Interviewer: A phenylalanine in a target loop, with more phenylalanines all around it, marks this site on an archaeal DUF192 domain-containing protein.

The target sequence is: MKLKINNEFYEFTLCNTFFSKFKGLMFSKKKNLLFSFPVKTKPLIHMFFVFYPITIITLDESYRILEYKYIYPFQLFLPKYKVKYILEIPKKIEANKVFFIDKAY

The starting design, a 78-residue helical minibinder, is: NEEFEEVKEAFRNLPPDMKEPGKIMAEFLKSGRYEKMKEKALKTAEDQDEEIREQIFDLFDLMEELKEVAEEMEAANQ

Predicted structure:
């Protein structure tokens, strides 16, 4: 699944089940994850057994950026707002806008 | 639960390039820093709605099981 972030294309793996979202990048090599929730929620994001820092971008149902944060191993992050999507990118990037190339249902 | 068992099995069978980072995380789970983080998170859970509280509980339930797996792995290496 491809997204455009600040005029660059990024390939994402879709996580749309509870288990895939809970596991995330635990025990995993670096890859980009797109979390999709059927209903907006405040998911707990954790960095246990994630061995590198990641950029978190939370999005509403209109793909607008709600929050942006760079987090490190051993940290927890709870979004301030209910989110429809979360991007996890193991690269330090600034995000001004995000465009979905394919629909993330 | 079956999902916890899958994560625990992944921890037992870490690929070579993840064994040292995995050992560092296991040592963190035995540390006072982890215990303070857990205590703070559980206290924070009291102020959250039920959905968020359950996520916090589930996370630390899994971490305690991974701590047990780490202890088992150490004992087997004696």
């Amino acid at each position: 699944m491809k997204l455009k972030i600040n005029n660059e294309f990024y390939e994402f793996t879709l996580c749309n089940t509870f288990f895939s979202k809970f596991k995330g990048l635990m025990f995993s090599k670096k890859k980009n994850l797109l979390f999709s929730f059927p209903v907006k929620t405040k998911p707990l994001i954790h960095m246990f057994f994630v061995f590198y820092p990641i950029t978190i971008i939370t999005l509403d149902e209109s793909y607008r950026i709600l929050e942006y944060k760079y987090i490190y191993p051993f940290q927890l992050f709870l979004p301030k707002y209910k989110v429809k999507y979360i991007l996890e990118i193991p690269k330090k990037i600034e995000a001004n806008k995000v465009f979905f190339i394919d629909k993330a249902y | 639960n079956e999902e916890f068992e899958e994560v625990k099995e992944a921890f037992r069978n870490l690929p070579p390039d993840m064994k040292e980072p995995g050992k560092i995380m296991a040592e963190f789970l035995k540390s006072g820093r982890y215990e303070k983080m857990k205590e703070k998170a559980l206290k924070t859970a009291e102020d959250q709605d039920e959905e968020i509280r359950e996520q916090i509980f589930d996370l630390f339930d899994l971490m305690e099981e991974l701590k047990e797996v780490a202890e088992e792995m150490e004992a087997a290496n004696q």

How does the binder meet that residue?

Designer: It is the target's F49, touched by binder residues F11, M25, L29, M63 and L66. Every structure here, and every gain, loss or unchanged result, is a computational estimate rather than a measurement. Each mutant is built on the best design so far, the parent sequence.

Interviewer: Is the mutant with E6R and L59F expected to keep, gain or lose binding?

Designer: It is likely to lose a great deal, so the parent sequence stays. In the parent, E6 on helix 1 touches target F19, and L59 on helix 4 rests against target L44, H46 and F48. The mutant cannot be placed reliably. A rigid ring at 59 may crowd that patch, but neither mutation is tested alone.

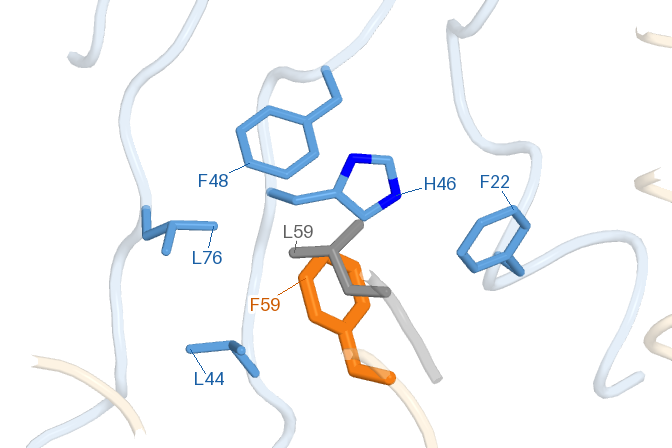
L59F beside target L44, H46 and F48, with the old side chain gray, the new one orange and target residues blue. In every panel, a dashed line is a polar contact in that particular model; a bond that most other predictions lack is treated as absent in the text.

Interviewer: I'm tempted to drop M25E. Would that mean missing a better binder?

Designer: Yes, it is predicted to bind better, and it becomes the parent sequence. M25 on helix 2 lies against target F48, F49 and F74. Glutamate touches target F49, F51 and F74 and adds a hydrogen bond to the F49 backbone. It probably satisfies a polar backbone group among the rings, while its carbon stem still provides packing.

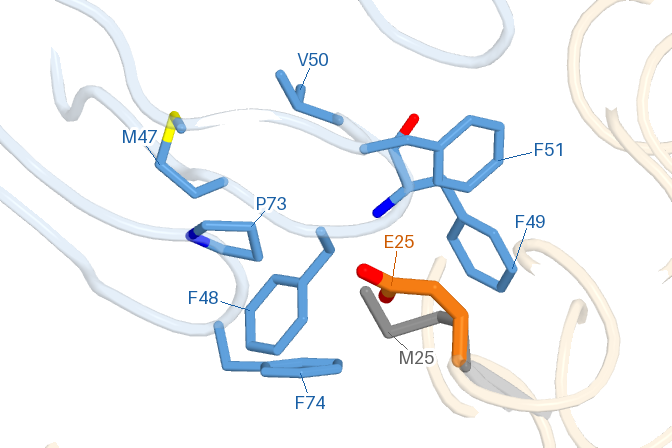
M25E among target F48, F49, F51 and F74.

Interviewer: Does P21L enhance binding?

Designer: No, predicted binding is about the same, and proline stays. Either side chain at this helix 2 position touches target F51. Binder Y34 picks up target F48, but leucine's extra bulk brings no apparent benefit.

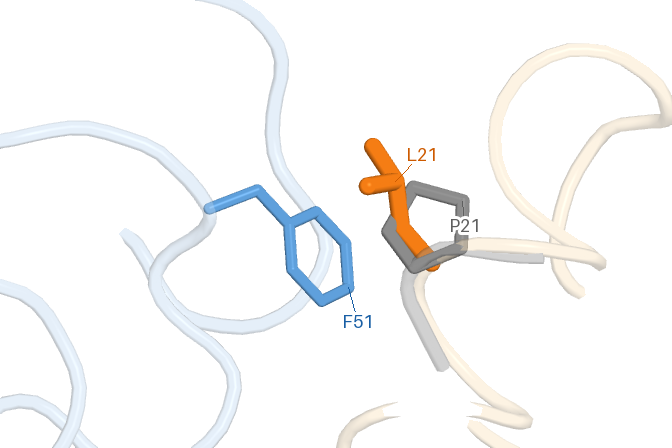
P21L next to target F51.

Interviewer: Should I expect I52Y to keep, gain or lose binding?

Designer: Expect a loss, so it is set aside. I52 on helix 4 touches target K42 and L78. Tyrosine keeps only L78, and binder F60 loses target F48. The large ring may fit poorly and shift the helix.

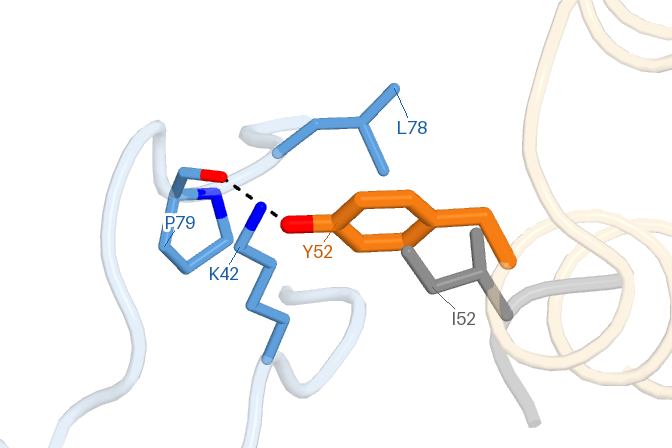
I52Y near target K42, L78 and P79.

Interviewer: Would skipping the mutant with A10M, M37K and Q48E mean missing a better binder?

Designer: Yes, modelled binding improves, and all three enter the parent sequence. On helix 1, methionine keeps alanine's contact with target F27 and also reaches target K23. On helix 3, K37 still touches target F48 and adds both packing and a backbone hydrogen bond with target F74. Binder loop position 48 only grazes target L78 before and after. The longer reach at 10 and the hydrogen bond at 37 are plausible contributors, but the credit cannot be divided.

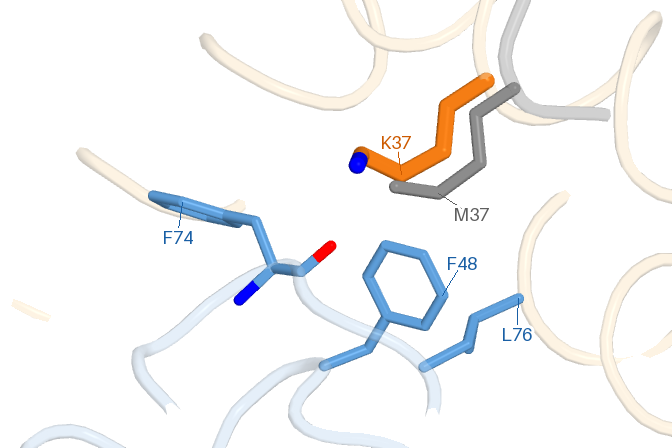
M37K beside target F48, F74 and L76.

Interviewer: Does D17M with Q55M strengthen binding?

Designer: No, predicted binding falls sharply, and neither is kept. D17 on helix 2 forms a salt bridge with target K29. Q55 on helix 4 hydrogen-bonds to the backbone of target K42 and L44. The mutant has no dependable bound arrangement. Methionine can replace neither polar interaction, so either loss, or both, could be responsible.

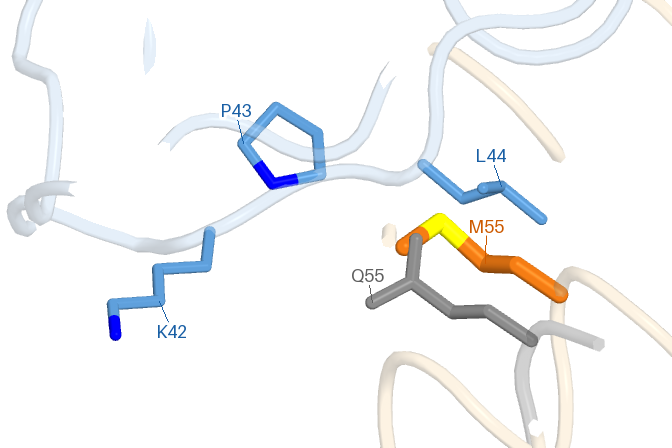
Q55M laid onto the parent's pose, beside target K42, P43 and L44.

Interviewer: What is expected of M18F, E25M and L66H together: binding kept, gained or lost?

Designer: Likely lost, by a wide margin, so the parent sequence stands. M18 on helix 2 touches target F27, S28, K29 and F51, while binder E25 and L66 both meet target F49. The mutant's placement is too uncertain to read contacts from. Methionine cannot make glutamate's hydrogen bond, yet the starting design docks with M25, so the stiffer ring at 18 or the more polar histidine on helix 4 may contribute.

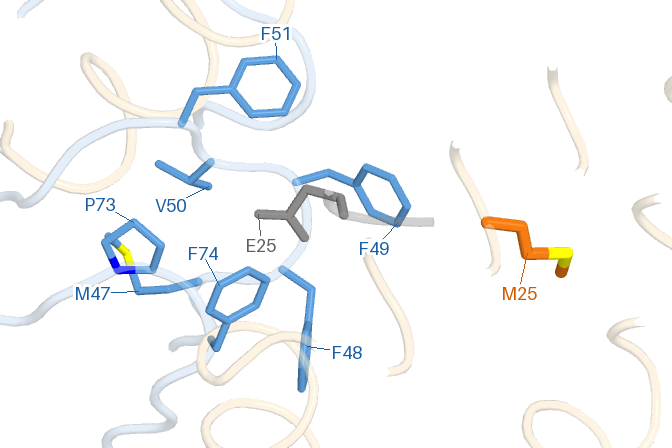
E25M overlaid on the parent's pose, near target F48, F49, F51 and F74.

Interviewer: If I drop E25S, do I miss a better binder?

Designer: No, drop it; computed binding declines. Serine still touches target F49 but loses the backbone hydrogen bond, along with target F51 and F74. Binder E3 and E6 also lose contacts, and gains elsewhere, including a salt bridge from binder E48 to target K42, do not appear to compensate. Serine is polar but probably too short.

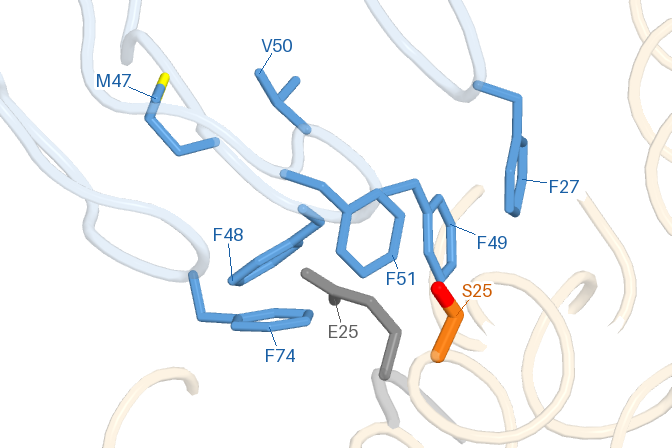
E25S with target F49, F51 and F74.

Interviewer: Does combining A41M, Q55V and L66Y enhance binding?

Designer: No, it is predicted to reduce binding greatly, and none is carried forward. In the parent, A41 on helix 3 just brushes target L76, Q55 bonds to the backbone of target K42 and L44, and L66 touches target F49. No reliable complex emerges for the mutant. Valine cannot make those hydrogen bonds, and the larger residues may crowd the surface, but their effects are not separated.

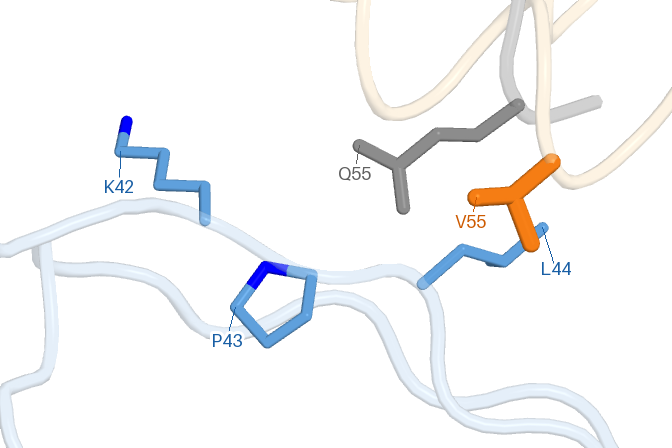
Q55V placed on the parent's pose, beside target K42, P43 and L44.

Interviewer: Is V7Y likely to keep, gain or lose binding?

Designer: It is likely to lose heavily, so valine stays. V7 on helix 1 sits against target F22 and F27. Tyrosine keeps F27 but trades F22 for target F19 and K23, while binder E3 and E6 lose their contacts with target F18, F19 and F22. The ring may be too large for the helix to sit as before.

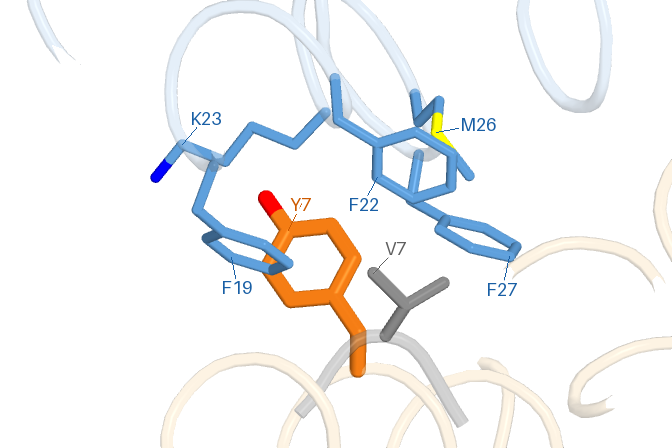
V7Y among target F19, F22, K23 and F27.

Interviewer: Suppose I leave out V7I with L59M. Am I missing a better binder?

Designer: Yes, the pair is predicted to bind better and joins the parent sequence. Binder position 7 keeps target F22 and exchanges F27 for K23. Position 59 keeps target L44 and H46 and exchanges F48 for F22, while binder E25 and Y34 pick up F48. Modest aliphatic changes may suit the space around F22, though neither is isolated. Binder E3 and E6 lose the same contacts as with V7Y, so those losses alone do not explain that result.

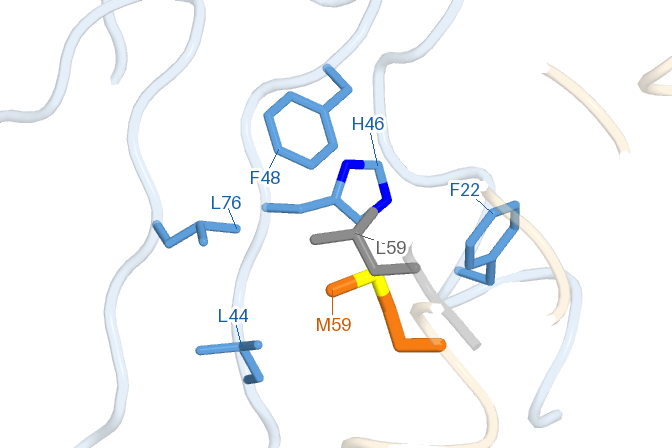
L59M beside target F22, L44, H46 and F48.

Interviewer: Do F28Y and K37L together improve binding?

Designer: No, modelled binding is essentially unaltered, and the parent sequence stays. Either ring at 28, on helix 2, touches target F48 and F74. Position 37 moves from target F74 to F48 and L76, and losses elsewhere include binder D49's salt bridge with target K82. Gains and losses may cancel.

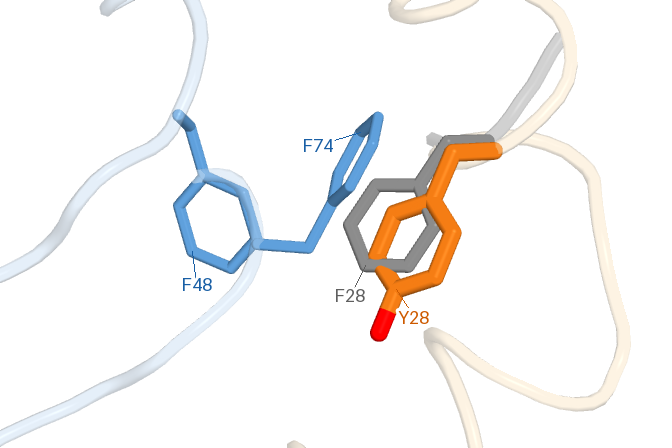
F28Y against target F48 and F74.

Interviewer: And is I52V expected to keep, gain or lose binding?

Designer: It is likely to keep it, and isoleucine remains. Valine holds target K42 but gives up T41, which gains a hydrogen bond from binder E51. This position seems to tolerate trimming better than it does tyrosine.

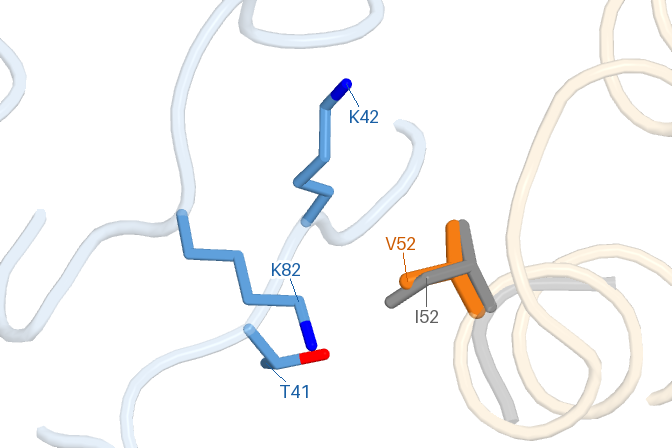
I52V near target T41, K42 and K82.

Interviewer: Would dropping L14F cost me a better binder?

Designer: No, drop it; predicted binding declines steeply. Both side chains touch target F27 from the loop after helix 1. Binder M10 loses target K23 and binder I52 loses target T41, while helix 1 gains polar contacts. These changes do not readily explain so large a fall.

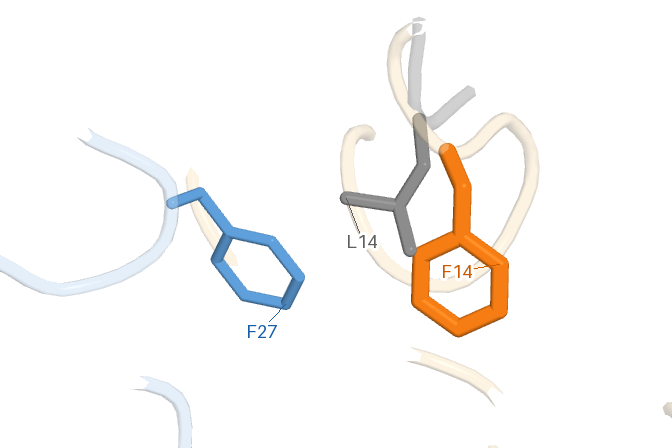
L14F next to target F27.

Interviewer: Does F57Y enhance binding?

Designer: No, computed binding is about the same, so it is not adopted. Neither ring at this helix 4 position makes lasting contact with the target, which probably leaves the added hydroxyl little to affect.

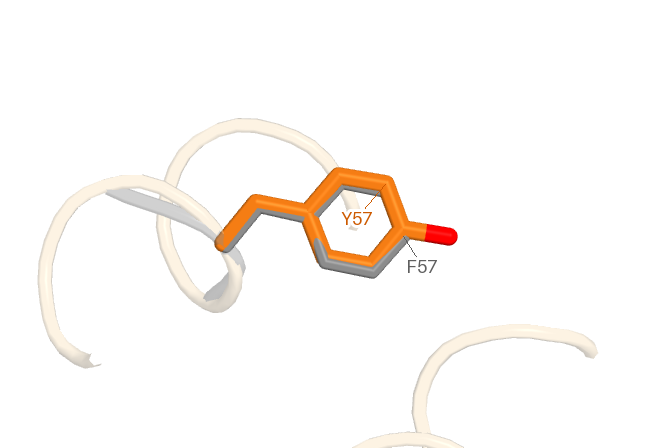
F57Y, with no target residue close enough to be drawn.

Interviewer: Would E25V be expected to keep, gain or lose binding?

Designer: It is likely to lose binding, so glutamate stays. Valine touches target F49 and F51 but gives up F48, F74 and the F49 backbone hydrogen bond. Binder M63 and L66 gain contact with F49, apparently without making up the difference. Methionine, serine and valine all trail glutamate, suggesting that this position needs both reach and a hydrogen-bonding tip.

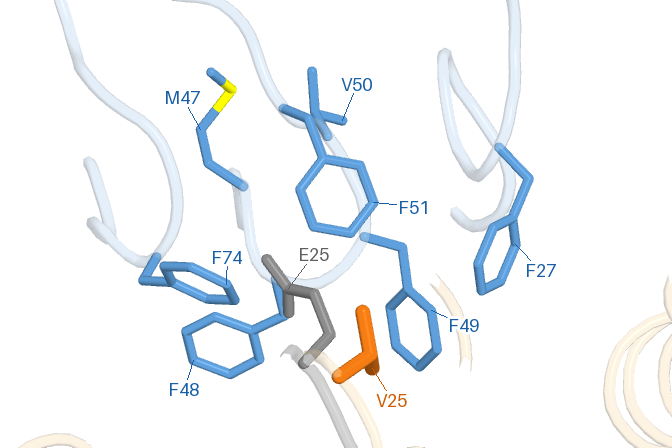
E25V among target F48, F49, F51 and F74.

Interviewer: Which design comes out best overall?

Designer: The one carrying V7I, A10M, M25E, M37K, Q48E and L59M. It is predicted to bind far better than the start, with a confidently modelled interface.

Its sequence is: NEEFEEIKEMFRNLPPDMKEPGKIEAEFLKSGRYEKKKEKALKTAEDEDEEIREQIFDMFDLMEELKEVAEEMEAANQ

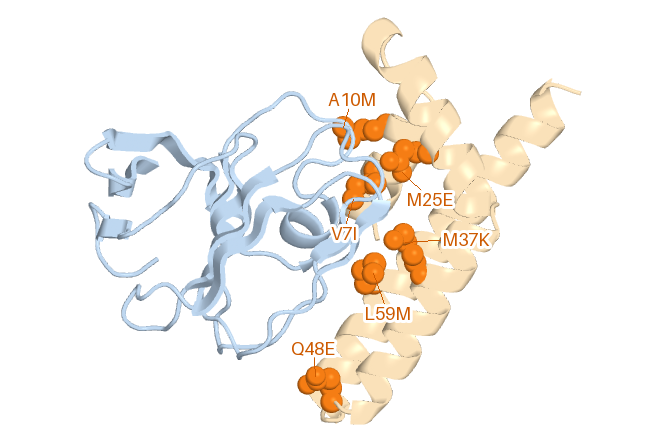
The whole final complex, with the target pale blue, the binder pale orange and side chains that differ from the start as orange spheres.

Interviewer: What does this target want from a binder?

Designer: The predictions favor hydrophobic cover for its phenylalanines, with a well-placed polar group among them. The clearest case is glutamate at binder position 25, reaching the backbone of target F49, with binder F11, F28 and L29 covering nearby rings. They also favor aliphatic side chains at 7, 10, 14 and 59, facing target F22, K23, F27 and L44, and accept lysine at 37 beside target F74, though the gains at 7, 10, 37 and 59 come only in combinations.

At the edges, they support a small or medium branched residue at 52 and, less certainly, keeping binder D17 and Q55 polar. In the final model, those two pair with target K29 and T41 respectively.

The predictions argue against shortening position 25 or removing its polar tip, and against swapping aliphatic interface residues for aromatic ones. Rings lower predicted binding on their own at 7, 14 and 52, and appear in poorly faring combinations at 18, 59 and 66.